The target is the YraN family protein from Persephonella sp.

Target sequence: MKSSQIGRLAEDKAVDLLKKKGYRIVERNFRTKSGEIDIIAQDGNTVVFVEVRFRKNKSFGAPEETVNPRKIKKIVLTANRYISMKNLTGKDIRFDVIAVDTEGIRHIVGAFDLDFI

Starting nanobody, the first parent sequence: DVQLVESGGGLVQPGGSLRLSCAASGRTFSDYSMGWFRQAPGKEREFVVAINRRGRTSDAVSLEGRFTISRDNAKNTVYLQINSLRPEDTAVYYCASLYFVRIRGETLIVPLDYWGQGTLVTVSS

Co-folded model of the target and the binder:
């Protein structure tokens, strides 16, 4: 199975998990020149930007291991573009990670936050 | 989109001072943290100082407190006061909207990609 197909399967599992939790899926694979967001969803009134991570095995750290700063920057810049395009300034925003491996799926709610300082 | 216009640059002698201004238009200014960055000839753009939405500031350690940021949300304007200017402060100065991102106890500064032309500060040697 090609790695792009594995990524799509992991994303499909993440979508299924979010739907079971009552989230509404708004958009998938939103791309800009700054980066990409795998899933955009709503958890009630909160707009949720979701990064889906997959590992074929657990021999290299857990999938929820730190999203590196460069990836975080790309996710934040891409989310900001989406917020601007959809006039979502002032809405509640959250960033989640869904980690998928061969043994399961975990949902890390609020994996990082904006403006905590 | 946000438009940012920097002004107040010029030629100054070492030890002098300058006050730079940054006028913002577009999205609501008060929803963002703001910061100043600079780019010397042949170098990468670097962080100088930032101010969050509540007025708390954060600066680059190597600048020794010579750079003071302030904001006027009513005027959608950010200011940079530069004191005790040195020749190595010669650069184009840019303001930017940014996010502070907190992850695992660390803070990351993420400037938005809405850069203006900047304002040139030249310190004579």
């Amino acid at each position: 199975m090609k790695s792009s197909q594995i990524g799509r399967l992991a994303e499909d599992k993440a979508v299924d998990l979010l739907k079971k939790k009552g989230y509404r899926i708004v958009e998938r694979n939103f791309r800009t020149k700054s980066g990409e967001i795998d899933i955009i969803a709503q958890d009630g009134n909160t707009v949720v930007f979701v990064e889906v991570r997959f590992r074929k095995n657990k021999s290299f750290g857990a999938p929820e291991e730190t999203v590196n700063p460069r990836k975080i920057k790309k996710i934040v810049l891409t989310a900001n573009r989406y917020i601007s395009m959809k006039n979502l300034t002032g809405k509640d925003i959250r960033f989640d990670v869904i980690a998928v491996d061969t043994e399961g799926i975990r949902h890390i709610v609020g994996a990082f936050d904006l403006d905590f300082i | 989109d946000v438009q940012l216009v920097e002004s107040g640059g010029g030629l100054v002698q070492p030890g002098g001072s300058l006050r730079l201004s940054c006028a913002a238009s577009g999205r609501t200014f008060s929803d963002y943290s703001m910061g100043w960055f600079r780019q010397a000839p042949g170098k990468e753009r670097e962080f100088v100082v930032a101010i969050n939405r509540r007025g708390r500031t954060s600066d680059a350690v190597s600048l020794e407190g010579r750079f003071t940021i302030s904001r006027d949300n009513a005027k959608n304007t950010v200011y940079l006061q530069i004191n005790s200017l040195r020749p190595e402060d010669t650069a184009v100065y840019y303001c930017a909207s940014l996010y502070f991102v907190r992850i695992r106890g660390e803070t990351l500064i993420v400037p938005l990609d809405y850069w203006g032309q900047g304002t040139l500060v030249t310190v004579s040697s």

The structures and binding effects reported here are plausible, but all of them were computed and none was measured.

## D31E + Y99V + R104Q

The first mutant changed three binder residues. In CDR1, D31 packed on the target's T89. In CDR3, Y99 packed on V76, N80 and L114 and hydrogen-bonded to N80, while R104 only grazed T66. The predicted effect was strongly negative, so the parent sequence stayed. No reliable placement of the mutant emerged, so its new contacts can't be described. One likely factor is that valine is smaller than tyrosine and cannot hydrogen-bond to N80 through its side chain.

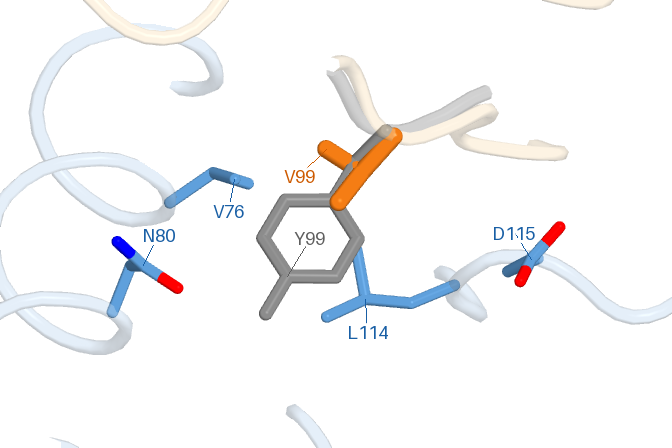
Y99V near target residues V76, N80, L114 and D115, with the old side chain gray, the new one orange and the target blue. In every panel, a dashed line is a polar contact in that particular model; the text counts only contacts that most of the models share.

## Y99W + I109L + Y114F

Next came another replacement for Y99, with two more in CDR3: I109, lightly touching the target's K73, and Y114, lightly touching N80 and S84. This mutant was predicted to bind worse, and the parent sequence was kept. W99 still packed on V76, N80 and L114 and added I83 and F95, but its hydrogen bond to N80 was gone. L109 touched K73 as before, F114 touched nothing steadily, and N52 gained packing on I117. The lost polar contact may have outweighed the extra greasy ones.

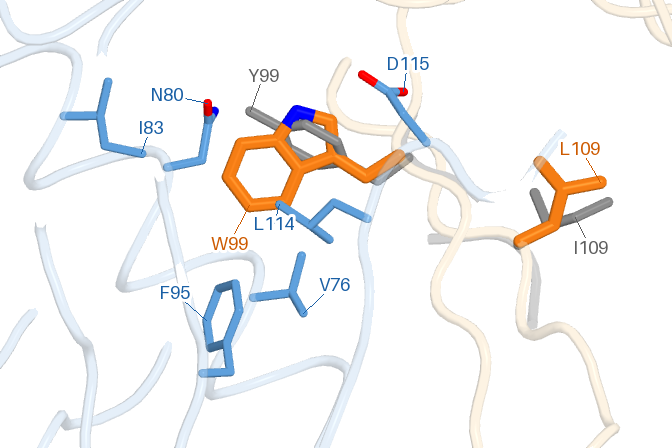
Y99W and I109L, with target residues V76, N80, I83, F95, L114 and D115.

## Y32D + V101F + R102Y

Here CDR1 residue Y32 had lightly touched N80. In CDR3, V101 packed on F112 and L114, and R102 paired backbone to backbone with D113 and packed on F116. The mutant was computed to be highly unfavorable, and it was dropped. Again the model gave no dependable placement, so the contacts can't explain the result. Possibly phenylalanine was too large for valine's place.

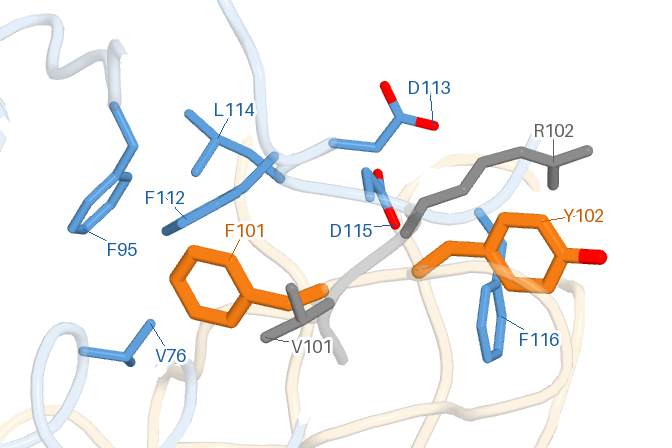
V101F and R102Y, with target residues V76, F95, F112, D113, L114, D115 and F116.

## I103Y + L108I

Both replacements sat in CDR3. I103 packed on the target's I72 and F112, and L108 on P69 and I72. This pair was computed to be favorable, and both replacements entered the parent sequence. Y103 kept its old contacts, added V67 and A111, and its side chain hydrogen-bonded to the backbone of V67. I108 kept its contacts and added K73. Tyrosine probably suited a spot that offers both greasy surface and a polar backbone, though the two changes were never separated.

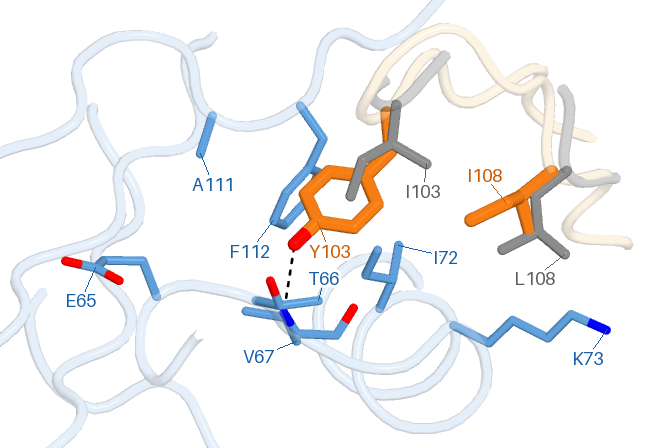
I103Y and L108I, with target residues E65, T66, V67, I72, K73, A111 and F112.

## Y99R + R104K

Position 99 came up again, its tyrosine still packed on V76, N80 and L114 and hydrogen-bonded to N80. R104 still grazed T66. The predicted effect was negative, and the parent sequence stood. R99 kept the hydrogen bond and gained a salt bridge with D115, but no longer packed on N80. K104 grazed T66 as before. Elsewhere, F100 packed on F116 and R102 formed a salt bridge with D113. A charged side chain was perhaps a poor trade for an aromatic one beside V76 and L114, even with the new salt bridge.

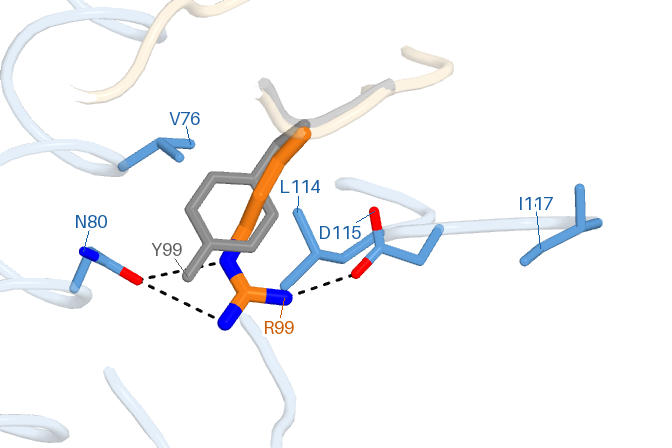
Y99R, with target residues V76, N80, L114, D115 and I117.

## Y99W + R102S + I108V

This mutant brought tryptophan back to position 99. It also replaced R102, which paired through its backbone with D113, and I108, which packed on P69, I72 and K73. Binding was predicted to be about the same, and the parent sequence was retained. W99 reached I83, I93 and F95 but lost N80 altogether. S102 kept the backbone pairing, which does not depend on the side chain. V108 held only P69, Y103 lost its hydrogen bond to V67, and V101 gained I72. Gains and losses may simply have balanced.

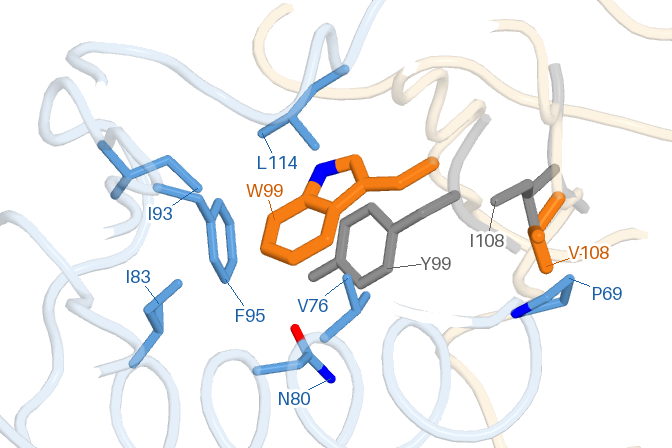
Y99W and I108V, with target residues P69, V76, N80, I83, I93, F95 and L114.

## Y99L + R104L + L112P

Y99 and R104 had the contacts already described, and L112, also in CDR3, packed on N80. The mutant was predicted to bind far worse and was not carried forward. L99 kept V76 and N80 but lost L114 and the hydrogen bond. L104 still grazed T66, and P112 only brushed L77. Y103 lost its packing on V67, although D1 gained a salt bridge with R81 and V101 packed on I72 and V76. Proline is rigid and may have disturbed the loop.

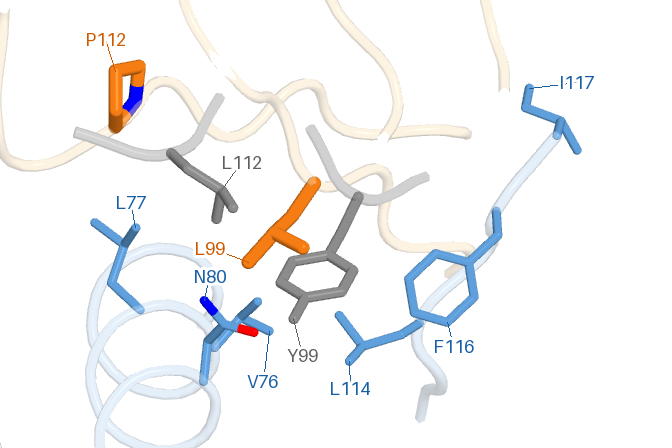
Y99L and L112P, with target residues V76, L77, N80, L114, F116 and I117.

## Y99K + F100W + Y114W

Three aromatic residues of CDR3 changed together: Y99, F100, which packed on D115 and paired with it backbone to backbone, and Y114, which grazed N80. The computed effect was strongly unfavorable, leaving the parent sequence as it was. K99 packed only on V76 and formed a salt bridge with D115. W100 kept the backbone pairing and packed on F116, W114 had no steady contact, and V101 lost F112. As with arginine, a charge at position 99 probably did not repay the lost packing.

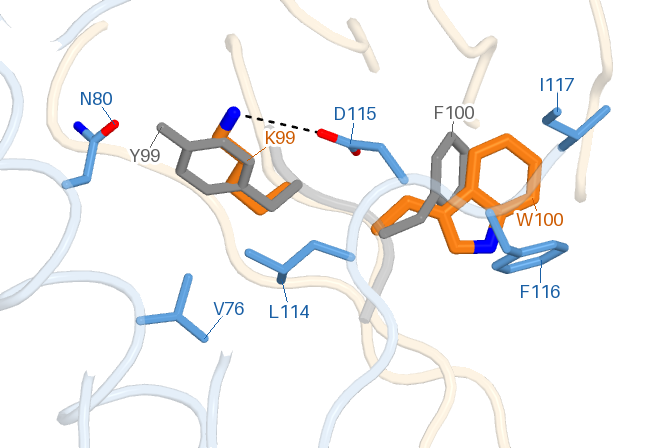
Y99K and F100W, with target residues V76, N80, L114, D115, F116 and I117.

## I109L + V110L

Of these two neighbors in CDR3, I109 grazed K73 and V110 packed on K73, V76 and L77. The pair was predicted to bind worse, and neither replacement was kept. L110 lost L77, L109 lost its light touch, and nearby I108 lost P69, I72 and K73. Leucine is greasy too, so shape rather than polarity was the likelier problem.

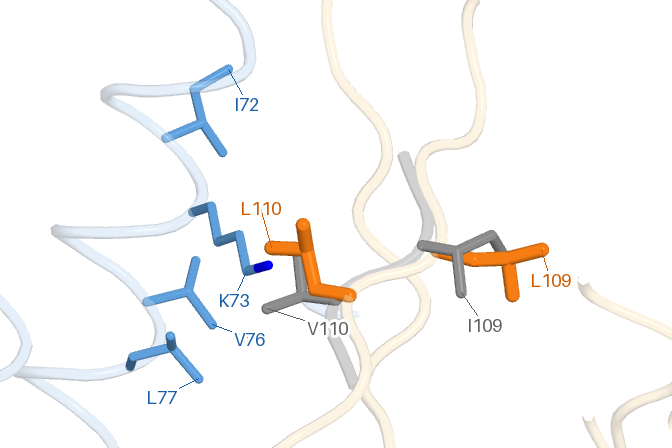
V110L and I109L, with target residues I72, K73, V76 and L77.

## Y99V + I109L + P111Y

Valine returned at position 99, beside I109L and a replacement for P111, a CDR3 residue that lightly touched L77. The predicted effect was negative, and the parent sequence did not change. V99 packed on V76 and L114 but lost N80 entirely. L109 and Y111 touched what their predecessors had. The smaller, nonpolar side chain at 99 may account for part of the loss.

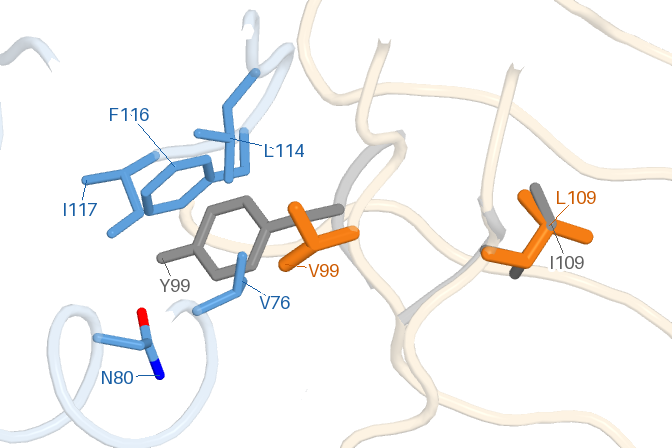
Y99V and I109L, with target residues V76, N80, L114, F116 and I117.

## D31R + R54G + F100L

In the parent sequence, neither D31 in CDR1 nor R54 in CDR2 had a steady contact, while F100 packed on D115 and paired with its backbone. This mutant was computed to be favorable, and all three replacements were carried forward. R31 packed on T89, G54 lightly touched I117, and L100 kept the backbone pairing without the packing. Y32 gained a hydrogen bond to N80, but Y103 lost packing on V67 and L112 lost packing on N80. Such mixed contacts don't show which replacement helped.

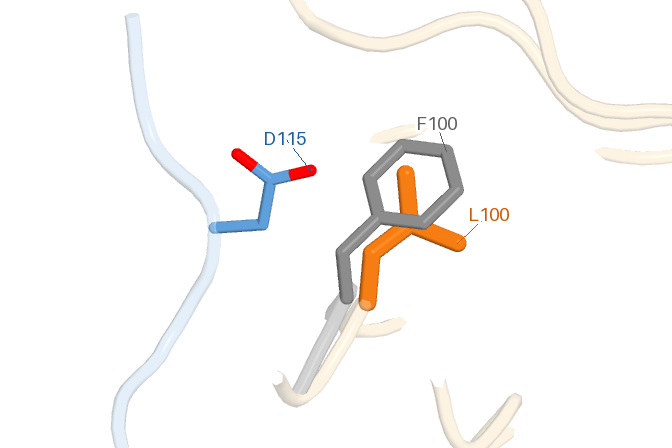
F100L, with target residue D115.

## N52I + G55R + Y103L

Two CDR2 residues changed here: N52, packed on I117, and G55, which grazed it. In CDR3, Y103 packed on T66, I72, A111 and F112 and hydrogen-bonded to the backbone of V67. The mutant was predicted to bind worse, so the parent sequence held. I52 packed on D115 and F116, R55 on F116, and V101 on I72. L103 kept only I72. Leucine's side chain cannot hydrogen-bond, a likely part of the cost.

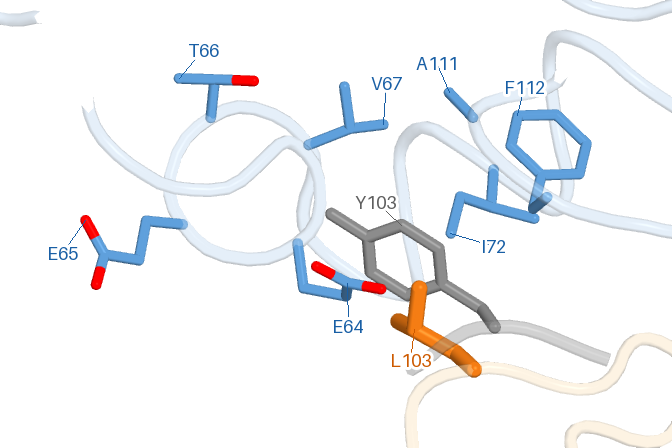
Y103L, with target residues E64, E65, T66, V67, I72, A111 and F112.

## R31T + S33A + S58H

R31 packed on T89, and S33, also in CDR1, grazed D115. S58, in CDR2, had no steady contact. The predicted effect was positive, and the three replacements joined the parent sequence. T31 lightly touched T89 and F116, while A33 and H58 touched nothing steadily. Y103 regained V67 but lost A111. These contacts do not explain the gain.

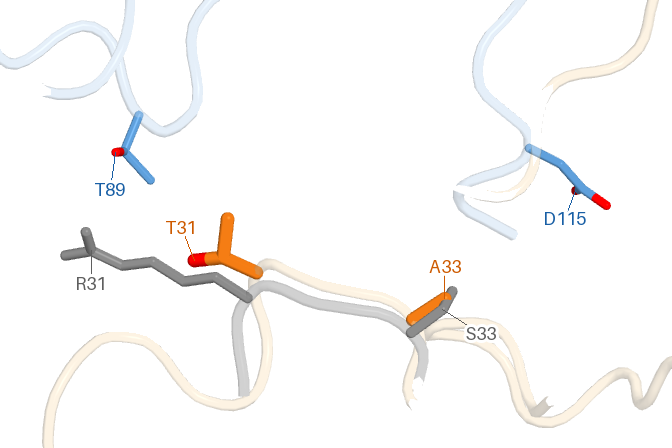
R31T and S33A, with target residues T89 and D115.

## G54Y + L112Q

G54 lightly touched F116 and I117, and L112 lightly touched L77 and N80. This pair was computed to be highly unfavorable, and the parent sequence remained. Y54 lost its contacts, while Q112 kept the same light ones. Y103 gained A111, but Y32 lost its hydrogen bond to N80. A polar side chain near L77 may have been unwelcome.

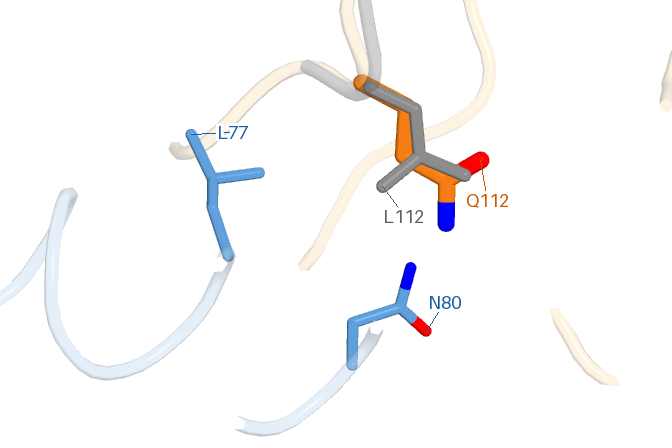
L112Q, with target residues L77 and N80.

## G54R + Y103R + P111I

G54 was replaced again, along with Y103, now packed on V67, I72 and F112 and hydrogen-bonded to V67's backbone, and P111, which grazed L77. Binding was predicted to be far worse, and nothing was carried forward. R54 packed on F116 and I117 and hydrogen-bonded to the backbone of F116. R103 kept its hydrogen bond but lost packing on V67, and I111 still grazed L77. Charge in place of an aromatic ring beside I72 and F112 was probably costly.

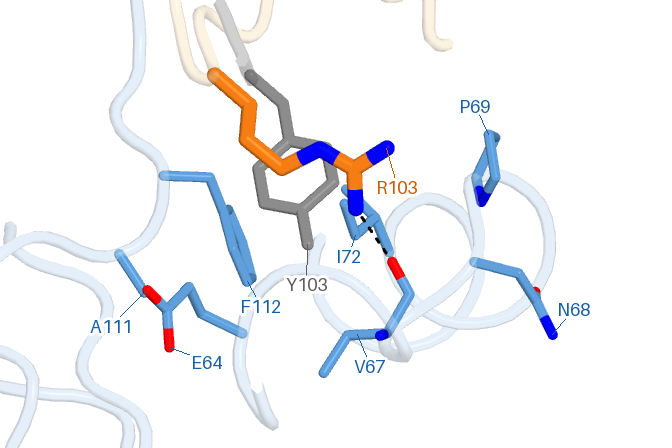
Y103R, with target residues E64, V67, N68, P69, I72, A111 and F112.

## T31S + V110F + L112R

T31 grazed T89 and F116, V110 packed on K73, V76 and L77, and L112 grazed L77 and N80. The predicted effect was strongly negative, and the parent sequence stayed in place. F110 kept all of its predecessor's contacts and R112 formed a salt bridge with D115, while S31 touched nothing steadily. Y99 gained L77, L100 gained F116 and Y103 gained A111, but Y32 lost its hydrogen bond and I108 lost K73. Phenylalanine's extra bulk may have strained the fit.

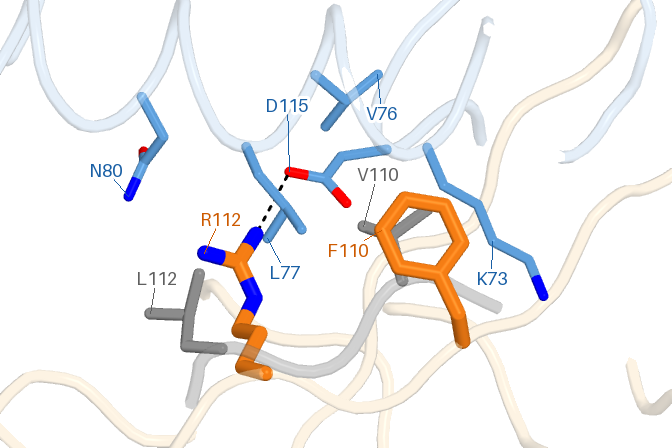
V110F and L112R, with target residues K73, V76, L77, N80 and D115.

## Y32R + Y99S + L112S

Y32 hydrogen-bonded to N80, as did Y99, which also packed on V76, N80 and L114. L112 made its usual light contacts. The mutant was predicted to bind far worse and was set aside. R32 only grazed N80, S99 kept its hydrogen bond but none of the packing, and S112 touched nothing steadily. Serine is probably too small to replace tyrosine's greasy surface.

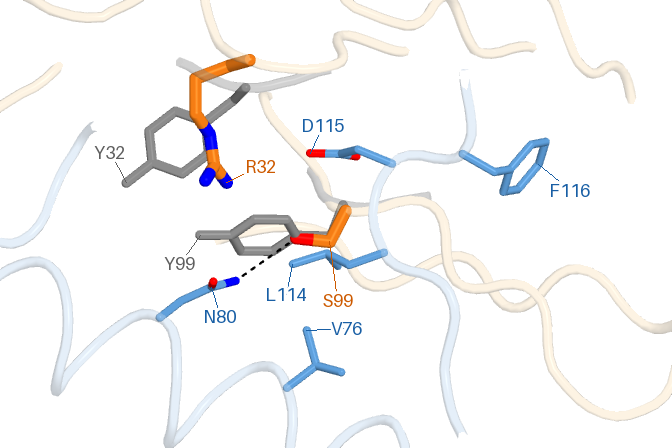
Y99S and Y32R, with target residues V76, N80, L114, D115 and F116.

## R53L + R56F + Y103I

In CDR2, R53 packed on F116 and R56 formed a salt bridge with D115. Y103 kept the contacts described above. This mutant was computed to be unfavorable, so the parent sequence survived unchanged. L53 only grazed F116, F56 exchanged the salt bridge for packing on I117, and I103 kept I72 and F112 but lost V67 completely. Losing both the salt bridge and the hydrogen bond likely hurt.

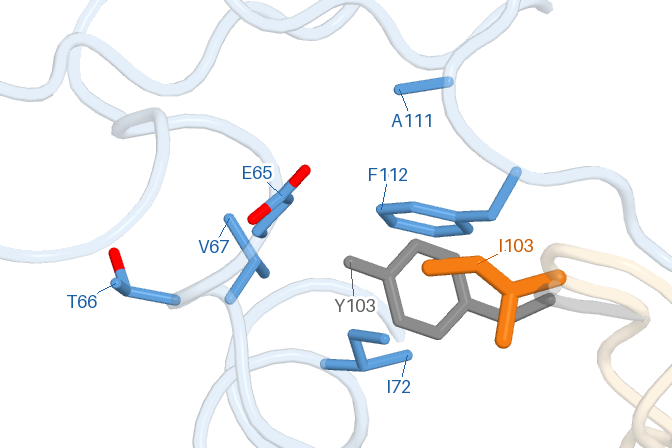
Y103I, with target residues E65, T66, V67, I72, A111 and F112.

## What this target wants

The best design was the mutant with R31T + S33A + S58H, which also carried I103Y, L108I, R54G and F100L. It was predicted to bind far better than the starting nanobody.

Final sequence: DVQLVESGGGLVQPGGSLRLSCAASGRTFSTYAMGWFRQAPGKEREFVVAINRGGRTHDAVSLEGRFTISRDNAKNTVYLQINSLRPEDTAVYYCASLYLVRYRGETIIVPLDYWGQGTLVTVSS

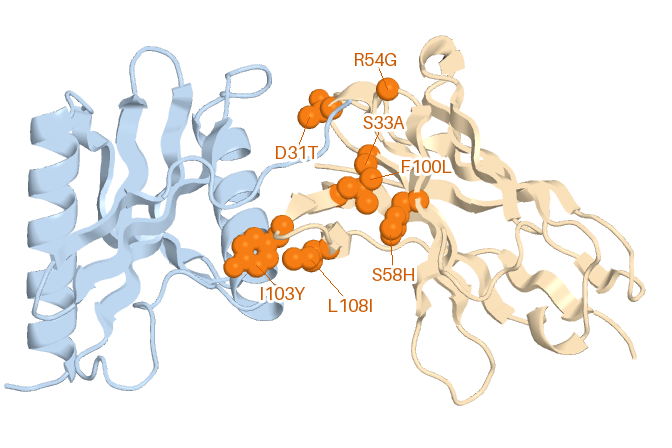
The whole final complex, with the target pale blue, the binder pale orange and the side chains that differ from the start shown as orange spheres.

The predictions favor a CDR3 that lays greasy and aromatic side chains against the target's helices and pairs its backbone with the loop at D113 and D115. Position 99 favors tyrosine, which combines packing on V76, N80 and L114 with a hydrogen bond to N80. Tryptophan came closest, about even in one mutant and worse in another. Position 103 also favors tyrosine, for I72, F112 and the backbone of V67; leucine, isoleucine and arginine all appeared in weaker mutants.

Compact greasy residues are favored at 108 and 110: isoleucine, then valine. Leucine is the safe choice at 112, where proline, glutamine, arginine and serine each came with a large predicted loss, though never alone. In CDR1, Y32 is worth keeping for N80. In CDR2, R56 offers a charge partner for D115, and glycine at 54 looks safer than tyrosine or arginine.

What to avoid is charge at 99, 103 or 112: new salt bridges with D115 from 99 or 112 never produced a better mutant. Most replacements were tested together, so these are leanings about positions, not separate verdicts on each residue.